An arginine on a helix of the target, a bacterial RNA-binding protein, sits at the heart of this site, where the starting antibody Fv surrounds it with acidic and aromatic side chains. All structures and binding effects here are predictions, not experimental findings.

Target: MRVSEFGFVRTPLRRELVDLILRGEKTAGAALLVDYESEGEELPPVGERSVLLDYHDEPVGVIETTEVQVVRAADVDEQFARDEGEGFESVADWRVAHERFFGLSTETYREFTGDPNWRFDDDSMVVCERFKLVRTL

Starting Fv: VH: EVQLQQSGAELVRAGSSVKMSCKASGYDFTDYLMNWVKQRPGQGLEWIGYINPESGDTKYNEKFKGKTTLTVDKSSSTAYMQLRSLTSEDSAVYFCAREYYIIRIVSLDYWGQGTTLTVSS VL: DIQMTQTTSSLSASLGDRVTISCRASQDISNYVNWYQQKPDGTVSLLIYYASNLHSGVPSRFSGSGSGTDYSLTISNLEQEDIATYFCQQYYRDPFTFGGGTKLEIK

Predicted starting complex, target first:
Amino acid sequence: MRVSEFGFVRTPLRRELVDLILRGEKTAGAALLVDYESEGEELPPVGERSVLLDYHDEPVGVIETTEVQVVRAADVDEQFARDEGEGFESVADWRVAHERFFGLSTETYREFTGDPNWRFDDDSMVVCERFKLVRTL
Amino acid sequence: EVQLQQSGAELVRAGSSVKMSCKASGYDFTDYLMNWVKQRPGQGLEWIGYINPESGDTKYNEKFKGKTTLTVDKSSSTAYMQLRSLTSEDSAVYFCAREYYIIRIVSLDYWGQGTTLTVSS
Amino acid sequence: DIQMTQTTSSLSASLGDRVTISCRASQDISNYVNWYQQKPDGTVSLLIYYASNLHSGVPSRFSGSGSGTDYSLTISNLEQEDIATYFCQQYYRDPFTFGGGTKLEIK
């Protein structure tokens, strides 16, 4: 079972995102396609189960992928933004938050892509995943 | 308790470089971004940029690109800021500040005491 | 860059007064604003995050409000320890920018 990570280990962000999933409030998440490409990983197929790690990188639950779509950042829709369960009231809220989140790793993405001018922008390919909590551990 | 202890006041000549430090304690240093802020008298506060202590990734306000270099030493939980090619415009108090980040909340929740830099001709 | 404007640079009030400090952004910043207090000794502290949330340990006489481009910090029942300069700061878009500050004095 692959590991599904939200935020960064031992950060307040990780704690909040994991808590939202465990409460059933967060049922969707976003990653960049380049994250999968850099690791040589396939996108999670519908029905795949993965281990949810807590603040300390310890297993705390199992989630199951229910939908995967790859879209441009500009094409993320309002329903997906709301389904993230993170309090976004619009796609604009989603965009500001994700520009911050992905921007923290800009140099890493520049190294991976070989593009020294890479930045998260409207044309960045976003993997929009929906999931459900199967059980707590 | 979270504490950010900054290095002492600096008096340096124009044209030289200076490196100041910010030692963190009371939390896991690599778990939070470290920001730097400049304050000149009567000019308010200016954001310089941040460093991710875990990865070493930085982001600079374009105004300070080329002037500043941010680094960290994980083993000593210390962040550093180097300023180069100093001019009188660089005379200011410089703060390090820890970033608290949860989803839509991004704030500088703990600040160092500041390091005063005086650049002489 | 997003400009943050505090048009009142200095403000005098009496102990026990209600004081409101204003901050205006050059565009809609959707409550992505924080407020900081700088004491006369130079010490800087977070007061309010995300427009209206009180940071831990901050007295309840402080409150934040506003939306869109217009934001306020209110201090009810002003106390001697509230002598400070107050800065708003946006984080809607990089670079983070601060207002010019409002220095509060007790008369």

That arginine is target R100. Numbering runs sequentially along each chain, not by an antibody scheme. Each variant is compared with the parent sequence, meaning the best design so far.

## Variant 1

With heavy-chain D28E and light-chain Y92F, the binder is predicted to grip about as tightly as the parent sequence. Heavy-chain position 28 makes no lasting contact either way, and either light-chain ring rests on target V96, so the hydroxyl seems dispensable. Neither swap is kept.

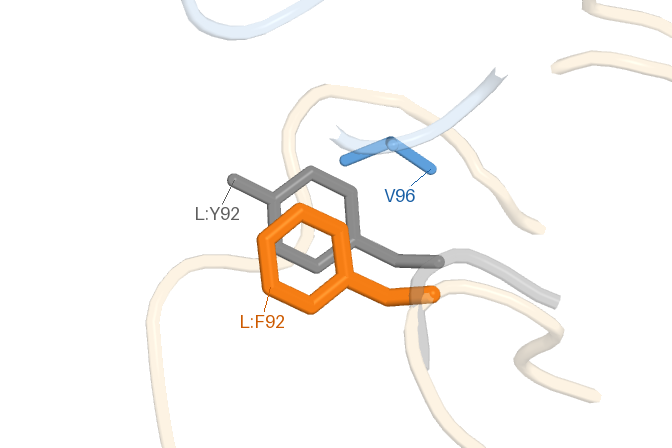
Light-chain Y92F beside target V96, with the old side chain gray, the new one orange and the target blue. Each close-up shows one of several predicted models, with close polar atoms joined by dashes; the text goes by what most predictions agree on, which may be fewer bonds.

## Variant 2

Carrying heavy-chain E31D's reverse, D31E, together with R104K, the binder is predicted to bind better. The glutamate stays against target R10 and adds a hydrogen bond to target Y55. The lysine preserves arginine's bond to the target G87 backbone and salt bridge to target D93, and now also packs against D93. Either swap could be responsible, and both carry forward.

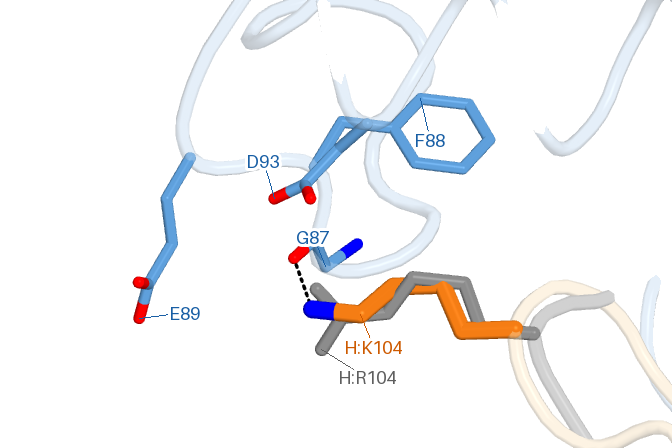
Heavy-chain R104K near target G87, F88 and D93.

## Variant 3

Heavy-chain E31D with light-chain Y32R/F96L looks like a downgrade in the model. Aspartate also reaches target Y55, so that bond doesn't require glutamate. Arginine turns a hydrogen bond with target D93 into a salt bridge but leaves target V96, while leucine only grazes target R100. Lost aromatic packing is the likely cost.

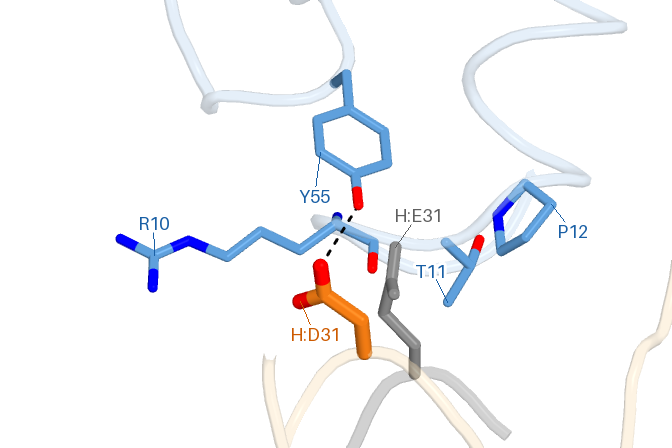
Heavy-chain E31D near target R10 and Y55.

## Variant 4

Heavy-chain Y32H/I102L is predicted to be neutral for binding. Both new residues still lie against target P12, and leucine keeps the contact with target E16, suggesting this patch tolerates similar shapes. The parent sequence stays.

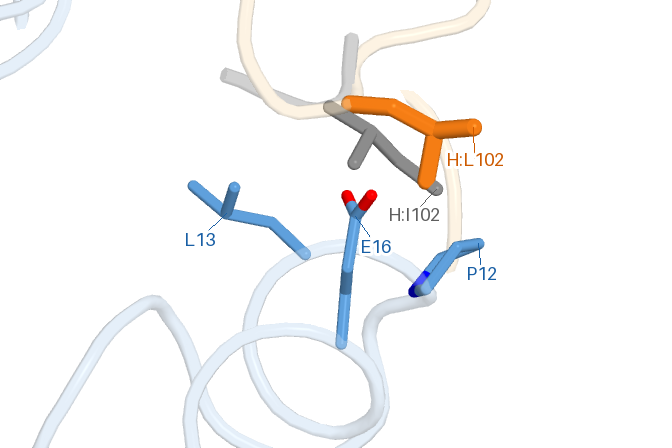
Heavy-chain I102L beside target P12, L13 and E16.

## Variant 5

The computed outcome for heavy-chain Y32K/D57V with light-chain Y92R is a large loss. Lysine still meets target P12, arginine still meets target V96, and heavy-chain position 57 remains marginal. Heavy-chain E31 leaves target R10, but the contacts don't explain so big a drop.

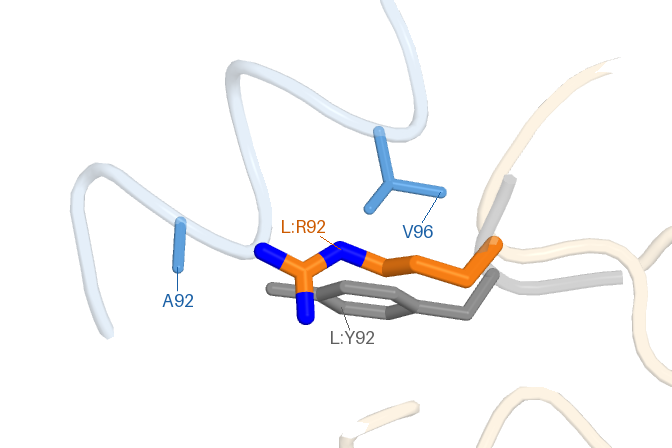
Light-chain Y92R beside target A92 and V96.

## Variant 6

With heavy-chain K104G and light-chain Y91T/Y92G, predicted affinity falls sharply. No reliable bound structure emerges, so the new contacts are unknown. Glycine can supply neither lysine's salt bridge to target D93 nor tyrosine's cover over target V96, and may loosen both loops. Light-chain Y91 only brushes V96 in the parent sequence.

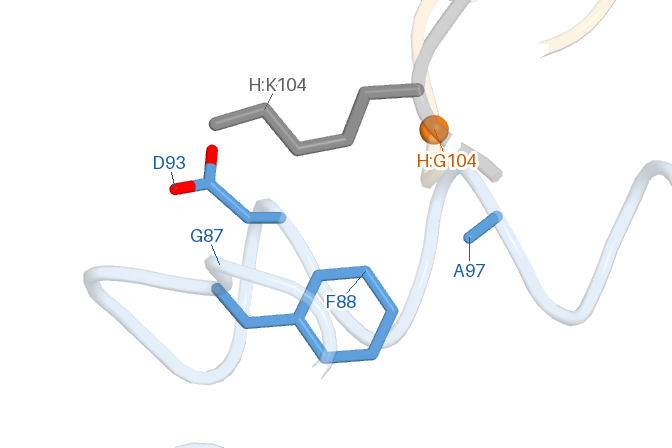
Heavy-chain K104G with target G87, F88 and D93.

## Variant 7

Once heavy-chain L33Q/Y101F/I103P is made, the binder is expected to grip far more tightly. Glutamine keeps target L104 and adds target F8. Phenylalanine packs against target F101, where tyrosine bonded to the backbone. Proline keeps target E86 and trades target L17 and F88 for L13 and E16.

Heavy-chain N35 now hydrogen-bonds to target R100, and heavy-chain Y50 to the target backbone at R100 and L104. A stiffer loop and a less polar ring may seat the whole heavy chain better. All three swaps carry forward.

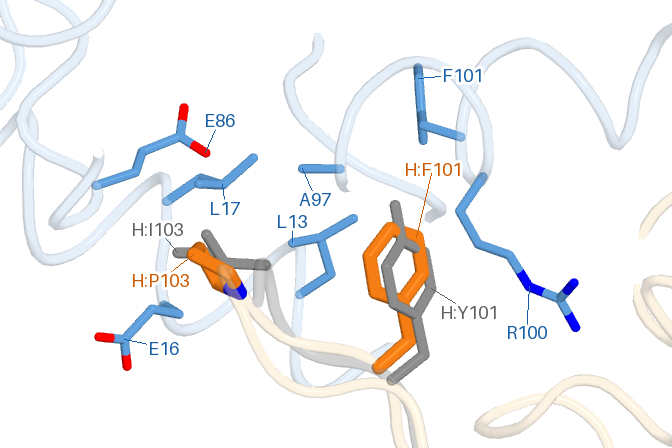
Heavy-chain Y101F/I103P among target L13, E16, E86, R100 and F101.

## Variant 8

Carrying heavy-chain F101Y and light-chain Y32R, the binder is predicted to bind worse. The restored tyrosine gains a backbone bond to target L13 but stops packing against target R100 and F101. Arginine gives up target D93 and V96, and the heavy-chain N35 and Y50 hydrogen bonds vanish. Both swaps plausibly contribute.

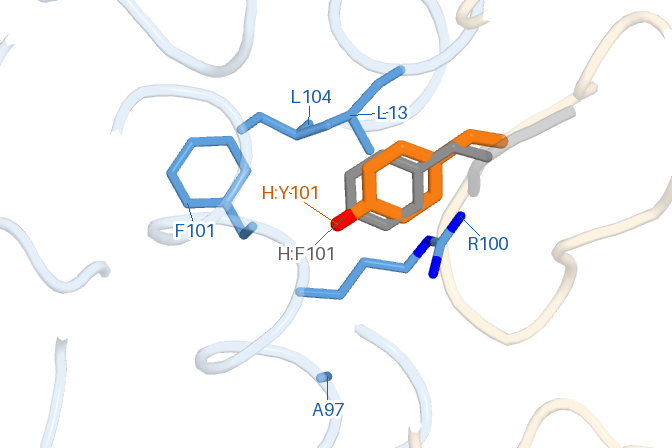
Heavy-chain F101Y among target L13, R100, F101 and L104.

## Variant 9

Modelled together, heavy-chain D57N/I102V and light-chain Y32R look like a major downgrade. Asparagine bonds to the target L104 backbone instead of target T108, and valine keeps target P12. Arginine pairs with target D93 but leaves V96. Heavy-chain N35 and Y50 lose their bonds to target R100, which may outweigh the new salt bridge.

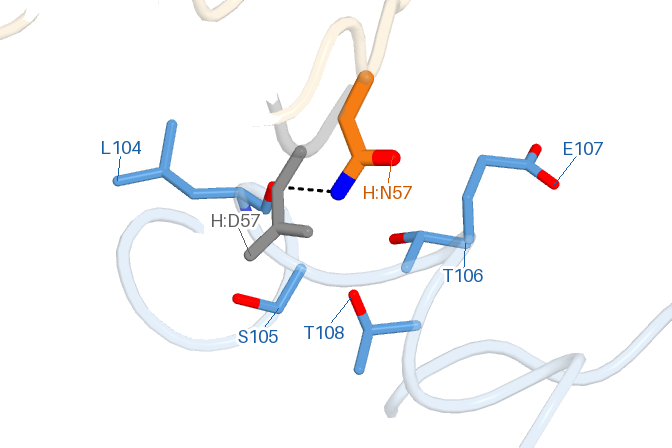
Heavy-chain D57N near target L104, E107 and T108.

## Variant 10

Heavy-chain E31D/P103L/K104R is predicted to be strongly unfavorable. Aspartate keeps the bond to target Y55 but no longer packs there, and leucine loses target L13. Arginine bridges to target D93 but drops the target G87 backbone bond. The CDR-H3 tip may fit less well with these bulkier residues.

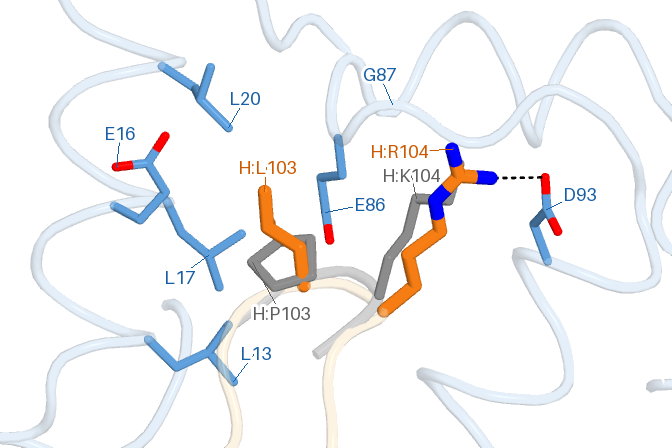
Heavy-chain P103L/K104R near target L13, E86, G87 and D93.

## Variant 11

For heavy-chain I102V/V106I/S107Y, the computed outcome is a gain. Valine still meets target P12, isoleucine still meets target R100, and tyrosine, like serine, has no stable target contact. The benefit may be indirect, since heavy-chain F101 now reaches target A97 and heavy-chain P103 reaches target F88. This becomes the parent sequence.

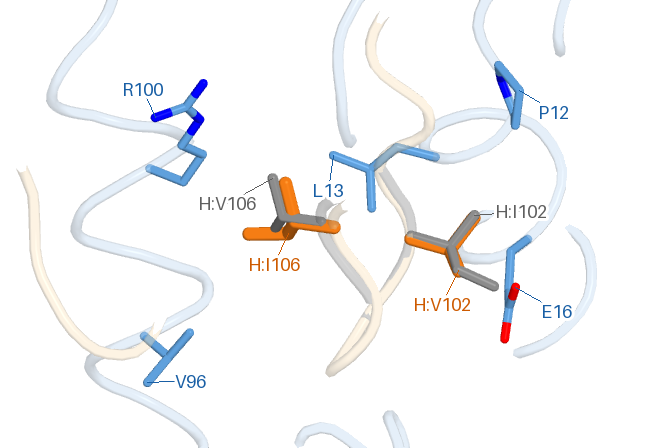
Heavy-chain I102V/V106I near target P12 and R100.

## Variant 12

With heavy-chain Y32P and light-chain R93Q/D94S, predicted affinity drops. Proline loses target P12, and glutamine loses a glancing contact with target E99. Serine forfeits both the salt bridge to target R100 and a backbone-mediated bond to target E99. Removing one of R100's counter-charges is a likely contributor.

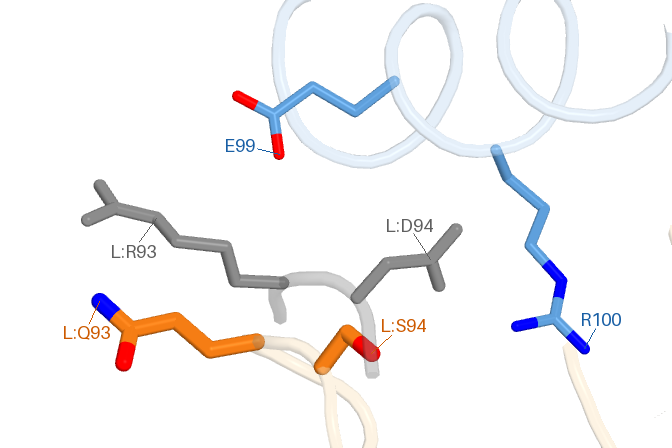
Light-chain R93Q/D94S beside target E99 and R100.

## Variant 13

Once heavy-chain N52E/P103L and light-chain F96I are made, the binder is expected to grip more loosely. Glutamate comes away from target L104. Leucine finds target L20 but abandons L13 and F88, and isoleucine hardly reaches target R100. A flat ring probably suits that arginine better than a branched chain does.

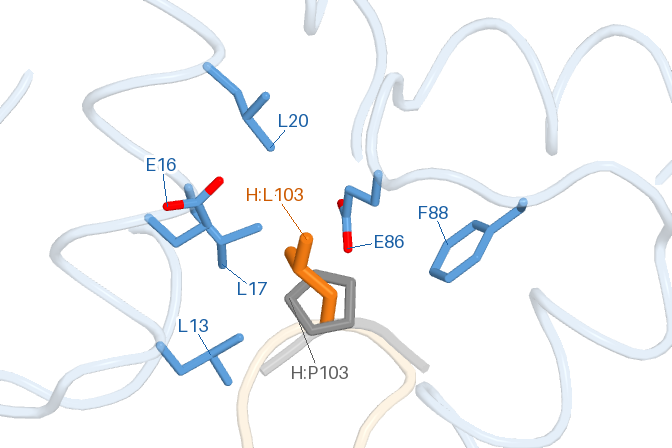
Heavy-chain P103L among target L13, L20, E86 and F88.

## Variant 14

Carrying heavy-chain E99D/P103N/I106V, the binder is predicted to bind worse. Aspartate and valine both keep their contacts with target R100, though heavy-chain N35 and Y50 stop bonding to it. Asparagine bonds to the target E86 backbone but sheds target L13, E16 and F88, apparently a poor exchange for proline's packing.

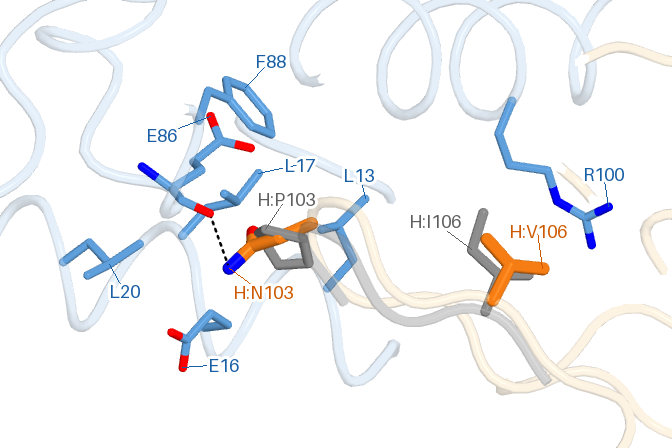
Heavy-chain P103N/I106V near target L13, E86 and R100.

## Variant 15

Heavy-chain Q33K/Y50L/N52Y looks like a downgrade when modelled. The new tyrosine keeps target L104, adds target F8 and T11, and bonds to the target V9 backbone. However, lysine leaves L104, and leucine merely skims target R100 and L104, with no hydroxyl for R100's backbone. Those central losses seem to outweigh the added contacts.

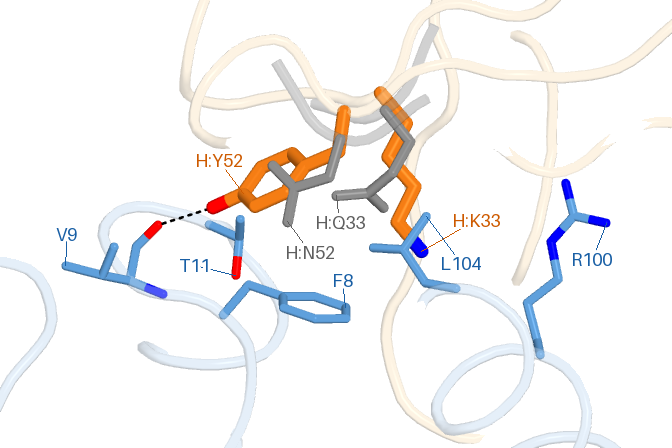
Heavy-chain Q33K/N52Y near target F8, V9, T11 and L104.

## Variant 16

With heavy-chain K104R/I106L and light-chain Y32R, computed affinity falls steeply. The heavy-chain arginine loses the target G87 hydrogen bond and D93 salt bridge, which the light-chain arginine takes over while leaving target V96. The two arginines may be competing for one spot. Leucine still touches target R100, but the heavy-chain N35 and Y50 bonds to it disappear.

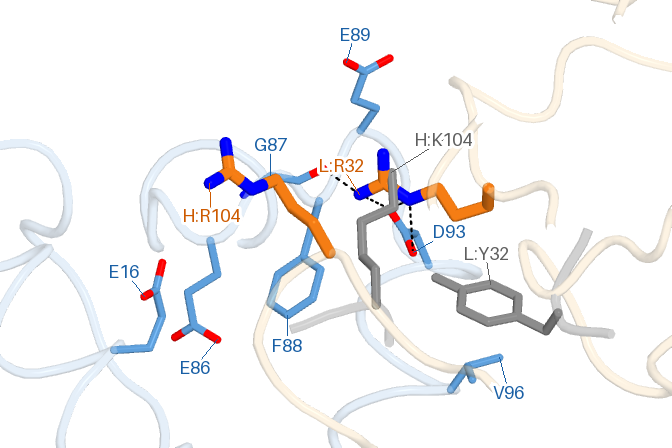
Heavy-chain K104R and light-chain Y32R near target G87, D93 and V96.

## What the target wants

Variant 11 is the best design, predicted to bind far better than the start. It carries heavy-chain D31E/L33Q/Y101F/I102V/I103P/R104K/V106I/S107Y and an unchanged light chain.

Final Fv: VH: EVQLQQSGAELVRAGSSVKMSCKASGYDFTEYQMNWVKQRPGQGLEWIGYINPESGDTKYNEKFKGKTTLTVDKSSSTAYMQLRSLTSEDSAVYFCAREYFVPKIIYLDYWGQGTTLTVSS VL: DIQMTQTTSSLSASLGDRVTISCRASQDISNYVNWYQQKPDGTVSLLIYYASNLHSGVPSRFSGSGSGTDYSLTISNLEQEDIATYFCQQYYRDPFTFGGGTKLEIK

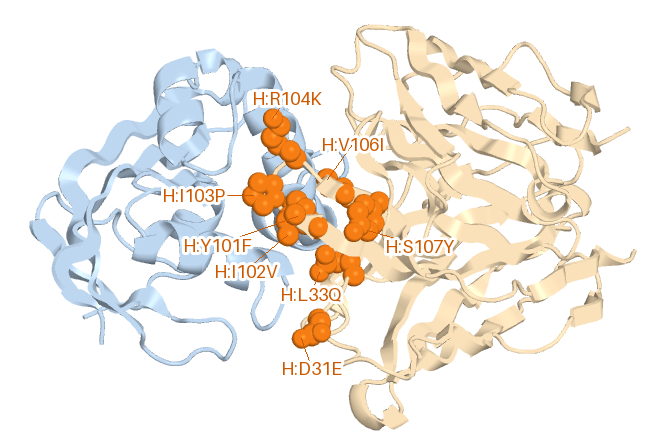
The final complex, with the target pale blue, the binder pale orange and the changed side chains as orange spheres.

The swaps come in groups, so preferences at single positions are inferences. The predictions favor enclosing target R100 with acids at heavy-chain 99 and light-chain 94, rings at heavy-chain 50 and 101 and light-chain 96, and a hydrogen bond from heavy-chain N35.

In heavy-chain CDR-H3, they favor phenylalanine at 101 and proline at 103 against target L13, an aliphatic residue at 106, and lysine at 104 for target G87 and D93. Light-chain aromatics at 32 and 92 cover target V96, while the contacts with target P12 tolerate conservative swaps.

They disfavor replacing heavy-chain P103, stripping rings or acids from around target R100, and putting arginine at light-chain 32. Every variant with that arginine is predicted to bind worse, even when it forms a salt bridge.